# Shaping a nanobody against a Providencia helix-turn-helix protein

The starting design is a 122-residue nanobody set against the helices of an HTH cro/C1-type domain-containing protein from Providencia. All structures and binding outcomes here are computed, not measured.

Target sequence: MNDEKKLSNETLGKFIKAARLSLNITSTEMAKKASISESIYSKYEDGTLSIYIDHLVVFANILNIDLKTCFDVYISPEKYNS

Starting nanobody: QVQLVESGGGLVQPGGSLRLSCAASGFISSIIFMGWYRQAPGKQRELVARFFSDDGTNYADSVKGRFTISGDNAKNTVYLQMNSLKPEDTAVYYCNAATTTSRGYADIDNYWGQGTQVTVSS

Numbering runs sequentially along each chain, without an antibody scheme, and mutations always refer to the nanobody. Of its three binding loops, CDR1 places I32 and F33 against target F15, CDR2 reaches target residues between L63 and D72, and CDR3 lies along target K14, A18 and S22. Framework residues Y37 and W112 also meet target S22. Each mutant is built from, and compared with, the best design so far.

## The surface around target F15 and A18

The first mutant is F52P/T101M. F52 rests against target F15, I65 and T69, while T101 has no lasting contact. The predicted effect is strongly negative, and no reliable binding position emerges. Proline probably cannot fill the space left by the ring, and it also constrains the backbone.

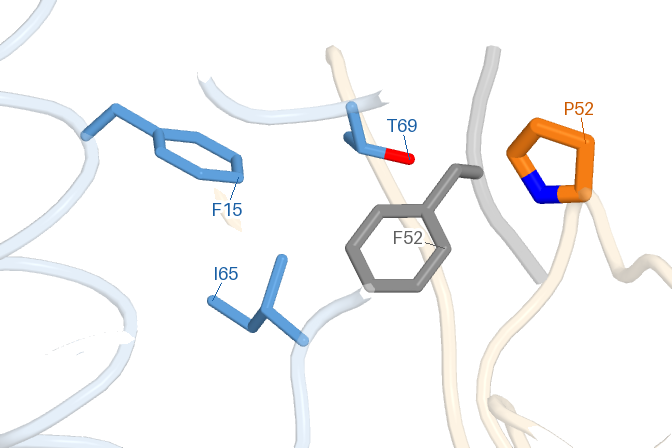
F52P on the earlier pose beside target F15, I65 and T69, with the old side chain gray, the new one orange and target residues blue. Here and below, any dashes link polar atoms that lie close in one sampled model; the text counts only contacts that most of the models share.

In D107N/I108R, the aspartate only grazes target K14, whereas the isoleucine lies against K14 and A18. This mutant ranks far worse and cannot be placed with confidence. Removing a negative charge and adding a positive one beside a lysine may be the trouble.

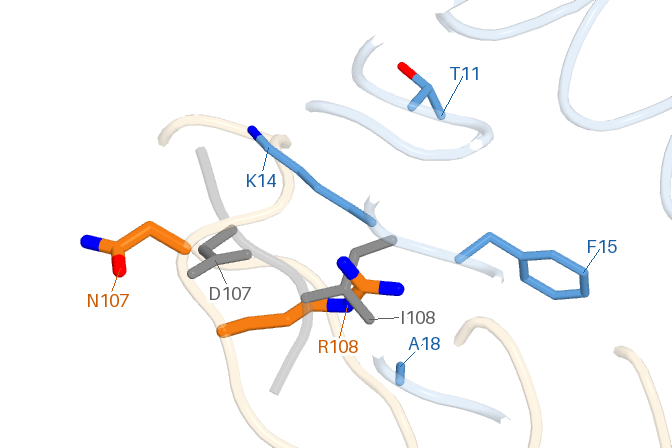
D107N/I108R on the earlier pose, with target T11, K14, F15 and A18.

S29T/F52W/N96D enlarges the ring at 52 and changes residues that brush target S82 and S22, respectively. It is predicted to bind much more weakly, in an uncertain orientation. Tryptophan may be too bulky between target F15 and I65, though the other mutations could contribute.

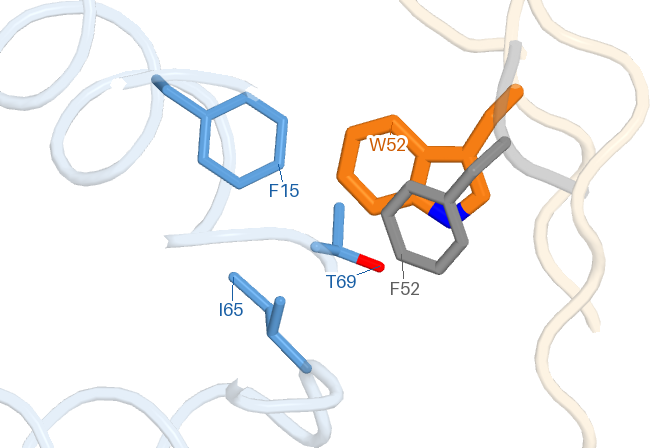
F52W with target F15, I65 and T69.

S53T/N96Y/D107T alters residues at the fringe of target Y80, S22 and K14, respectively. The combination is computed to be unfavorable and yields no dependable pose. Such faint original contacts do not explain the loss.

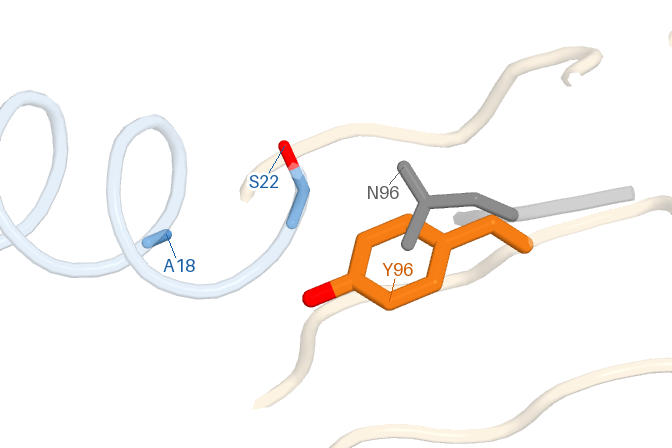
N96Y with target A18 and S22.

F33V/F52W changes both phenylalanines that meet target F15, of which F33 also covers target A18, A19 and S22. The pair is predicted to weaken binding greatly, leaving the complex ill defined. A larger ring at 52 apparently cannot make up for a smaller side chain at 33.

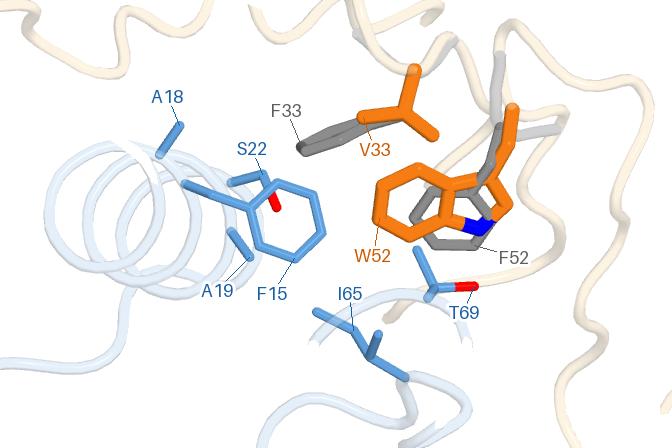
F33V/F52W on the earlier pose, with target F15, A18, A19, S22, I65 and T69.

F33Y/A106E adds a hydroxyl to the ring at 33 and replaces an alanine whose backbone hydrogen-bonds to target K14. It ranks worse, with no trustworthy placement. The largely nonpolar patch under F33 may offer a hydroxyl no partner.

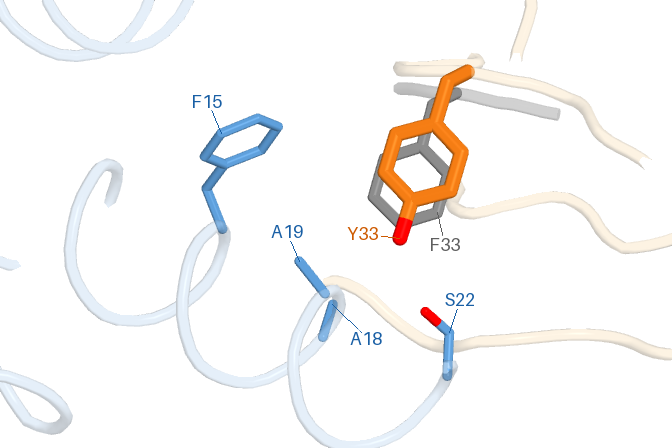
F33Y with target F15, A18, A19 and S22.

F33L/D54K/N58Y trades the same ring for leucine, reverses a charge close to target D72, and replaces an asparagine bonded to the backbone of target N64. The predicted effect is negative and the pose unresolved. Any relief of repulsion at 54 seems to be outweighed, perhaps by the lost ring or hydrogen bond.

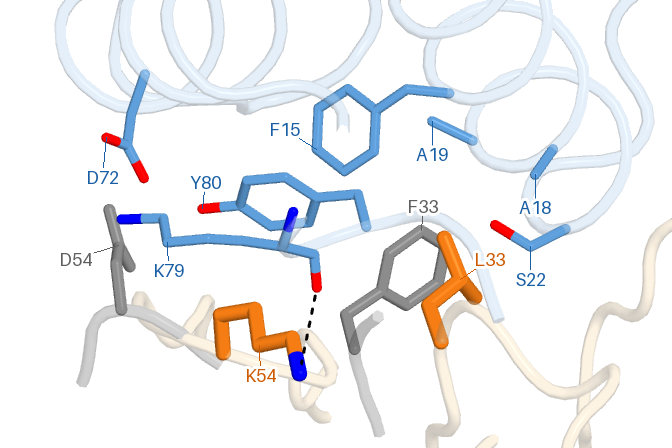
F33L/D54K with target F15, A18, A19, S22, D72, K79 and Y80.

## CDR1 and the target's C-terminal end

Next is S30R/I32P/S53G. S30 has no stable contact, I32 leans on target F15 and Y80, and S53 just reaches Y80. This mutant is predicted to bind more tightly and becomes the best design so far.

The nanobody shifts, and R30 lies along target Y80, N81 and S82. P32 and G53 make no steady contact, but binder I31 now meets target F15 and Y80, and binder F27 meets target S82. Binder Y37 loses its hold on target S22 and L23. Arginine's reach and an altered loop shape plausibly help, although no mutation can be credited alone.

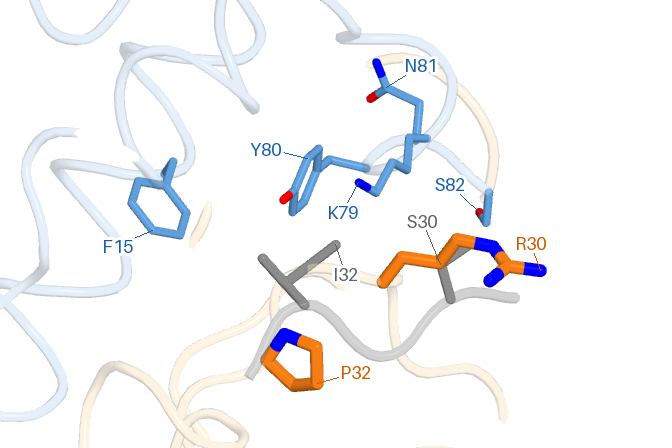
S30R/I32P with target F15, K79, Y80, N81 and S82.

## CDR2 and CDR3 along the helices

R50N/N96K changes an arginine that now hydrogen-bonds to target S22 and the backbones of target A19 and L63, together with an asparagine that skims S22. It is computed to be highly unfavorable, and no convincing complex forms. Asparagine is probably too short to span arginine's partners.

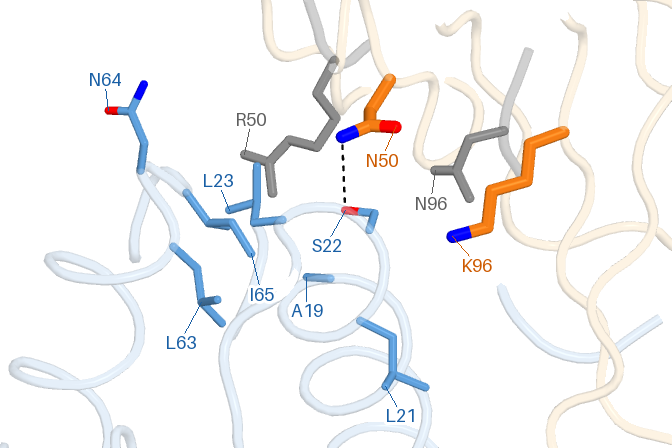
R50N/N96K with target A19, L21, S22, L23, L63, N64 and I65.

R50V/F52E/Y105E replaces that arginine, the ring touching target F15, and a tyrosine lying against target E10 and K14. The mutant ranks far worse and has no settled pose. Valine's side chain cannot hydrogen-bond, and the glutamates would face a nonpolar ring and acidic E10, so any of these changes could be costly.

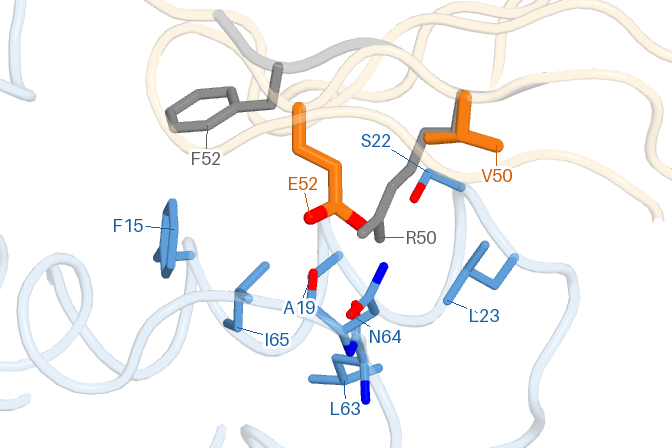
R50V/F52E on the earlier pose, with target F15, A19, S22, L23, L63, N64 and I65.

In G56S/A106P, the old residues make only glancing contact, G56 with target N64 and A106 with target K14. The predicted effect is strongly positive, and this becomes the best design so far.

S56 hydrogen-bonds to target T69, while P106 nestles against target L7, E10 and T11. The pose shifts again: binder F27 and I31 lose their contacts, but S29 settles against target Y80 and N81, and R30 forms a backbone-to-backbone hydrogen bond with target K79. The hydroxyl may anchor CDR2 while proline stiffens CDR3 and adds nonpolar contact, but their shares cannot be separated.

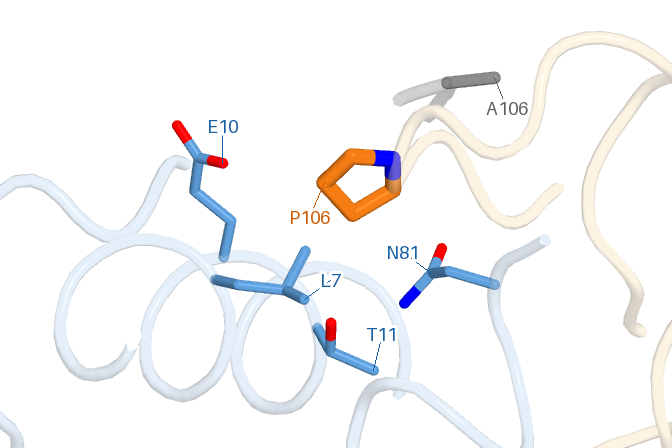
A106P with target L7, E10, T11 and N81, the old binder laid onto the new pose.

A98G/N110K changes an alanine at the edge of target A18 and an asparagine that bonds to the A18 backbone and touches target S22. Binding is predicted to weaken sharply, with no clear docking position. Lysine may be too long to keep that bond, and glycine may loosen the loop.

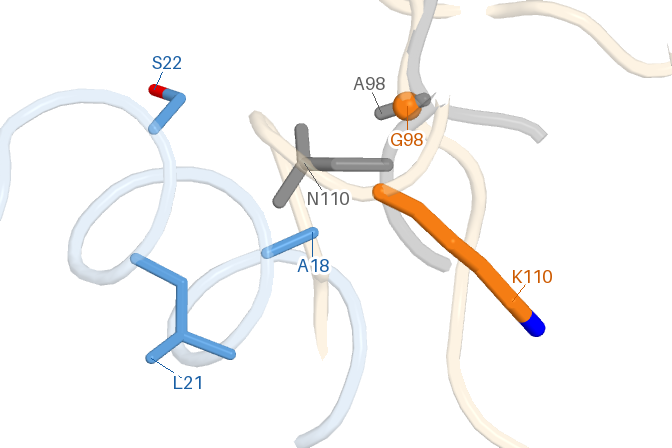
A98G/N110K on the earlier pose, with target A18, L21 and S22.

## The rim near target Y80 and T69

S29D/T100D puts acids in place of a serine bonded to the backbone of target Y80 and a threonine that brushes Y80 and N81. It ranks far worse and cannot be reliably positioned. The aspartates may repel each other, and a charged aspartate side chain cannot donate a hydrogen bond as serine can.

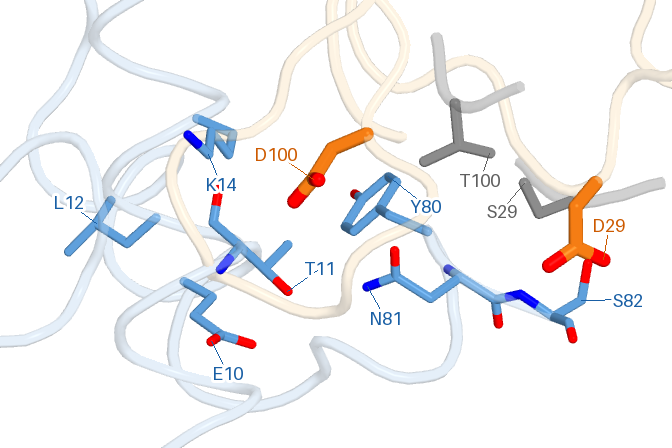
S29D/T100D on the earlier pose, with target E10, T11, L12, K14, Y80, N81 and S82.

P32I/G53S/D54S restores two starting residues and removes an acid. In the current pose, P32 touches target F15 and Y80, and G53 grazes target D72, K79 and Y80. D54 forms a salt bridge with target K68 and a hydrogen bond with T69. The mutant is predicted to bind more weakly. I32 keeps proline's partners, but S54 makes neither bond, and binder S29 loses its packing against the target's tail. A new bond from S56 to target D66 apparently does not compensate.

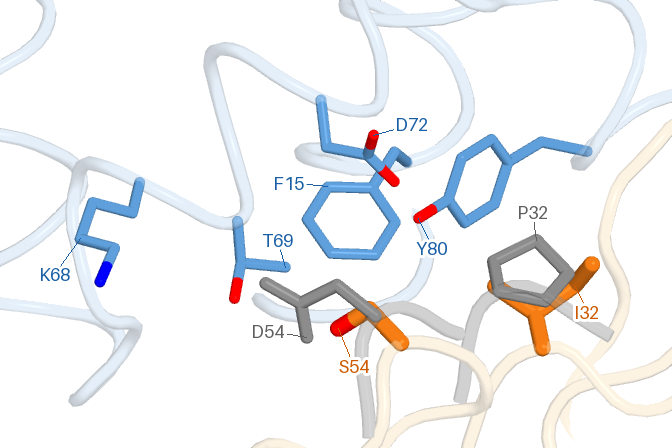
P32I/D54S with target F15, K68, T69, D72 and Y80.

S56T/N58F modifies the serine bonded to target T69 and an asparagine now only just touching target N64. The computed result is very unfavorable, with the placement uncertain. Threonine retains a hydroxyl, so crowding by its methyl group or by the new ring is a possible cause.

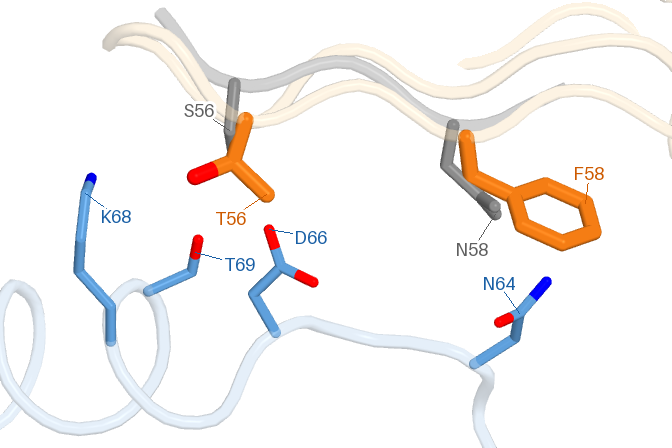
S56T/N58F on the earlier pose, with target N64, D66, K68 and T69.

P32V/D54S again replaces the proline against target F15 and Y80 and the aspartate paired with target K68, this time keeping G53. It ranks worse. V32 holds the same partners, S54 loses steady contact, and S29 again slips from the tail. Both D54S mutants point to the value of the salt bridge, but both also lack P32, which may shape CDR1.

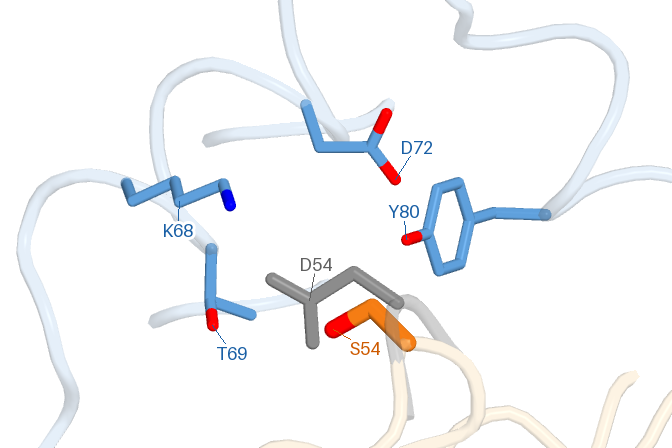
D54S with target K68, T69, D72 and Y80.

S29D/S56G/P106T changes the serines bonded to target Y80 and T69 and the proline against target L7, E10 and T11. The predicted effect is strongly negative. In a shifted pose, D29 gains a salt bridge with target K14, but G56 loses the T69 bond, T106 has no stable contact, and R30 lets go of target K79 and Y80. The new charge pair seems a poor exchange for these anchors.

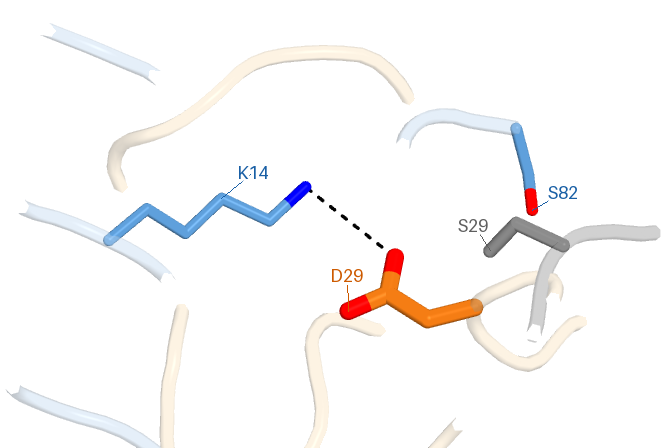
S29D with target K14 and S82, the old binder laid onto the new pose.

## The ring over target F15, A18 and A19

F33L/G53P replaces the ring covering these residues and the glycine near target D72, K79 and Y80. It is predicted to bind far more weakly. Neither new residue holds a contact, and D54 loses touch with target T69 and D72. Leucine may underfill the site, while proline may distort CDR2.

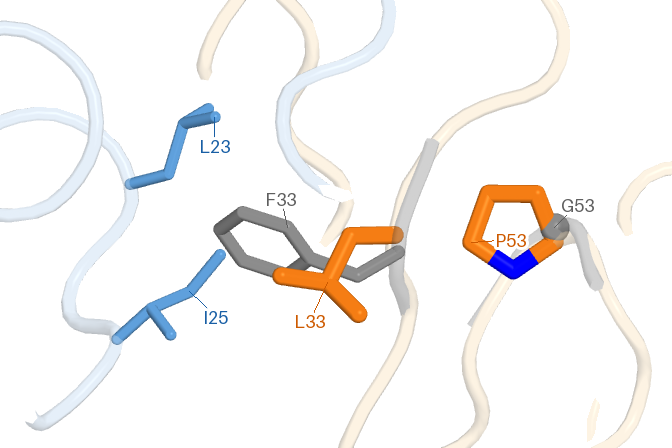
F33L/G53P with target L23 and I25, the old binder laid onto the new pose.

F33Y/T100S changes the same ring and the threonine at the margin of target Y80 and N81. It ranks far worse, without a credible pose. Both tyrosine mutants fare poorly with different accompanying mutations, suggesting that the hydroxyl fits badly here.

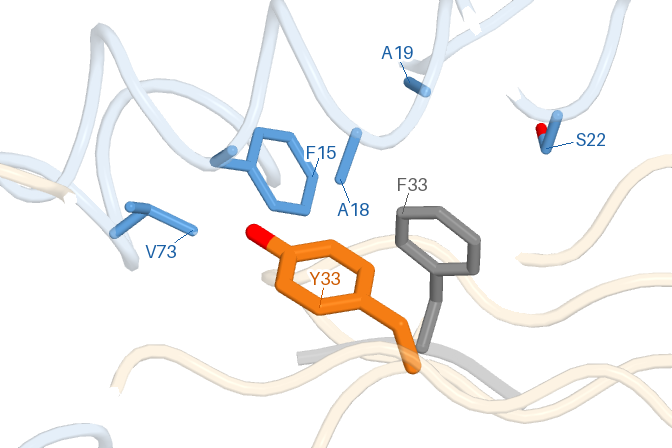
F33Y on the earlier pose, with target F15, A18, A19, S22 and V73.

## What this target wants

The best design overall carries S30R/I32P/S53G/G56S/A106P. It ranks far better than the start, and its interface is predicted with confidence.

Final nanobody: QVQLVESGGGLVQPGGSLRLSCAASGFISRIPFMGWYRQAPGKQRELVARFFGDDSTNYADSVKGRFTISGDNAKNTVYLQMNSLKPEDTAVYYCNAATTTSRGYPDIDNYWGQGTQVTVSS

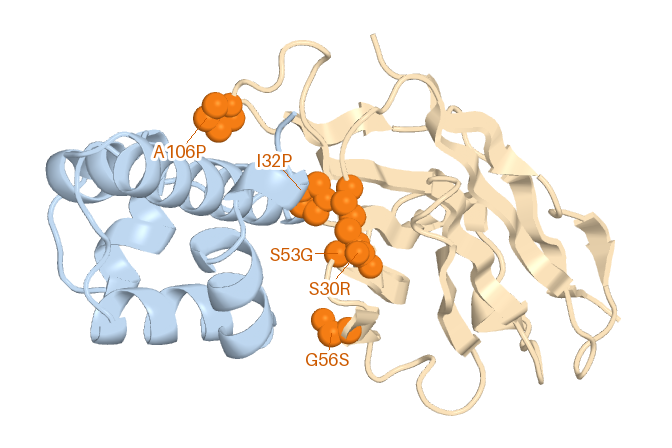
The final complex, with the target pale blue, the nanobody pale orange and side chains that differ from the start as orange spheres.

The predictions favor a nonpolar center, with binder F33 and F52 around target F15, supported by P32 and I108. Around it they favor well-placed polar groups: binder R50 bonding to the backbones of target L63 and N64, N110 to that of A18, and Y37 to target S22. At the rim, they favor binder D54 and S56 facing target K68 and T69, S29 and R30 holding the target's tail, and a compact proline at 106 against target L7, E10 and T11.

They disfavor resizing either phenylalanine or making it more polar, shortening R50, placing an acid at 29, and putting long positive side chains at 108 or 110. Because every mutant combines mutations, these preferences are inferences, best supported at positions 33 and 52, where several different replacements all accompany weaker predicted binding.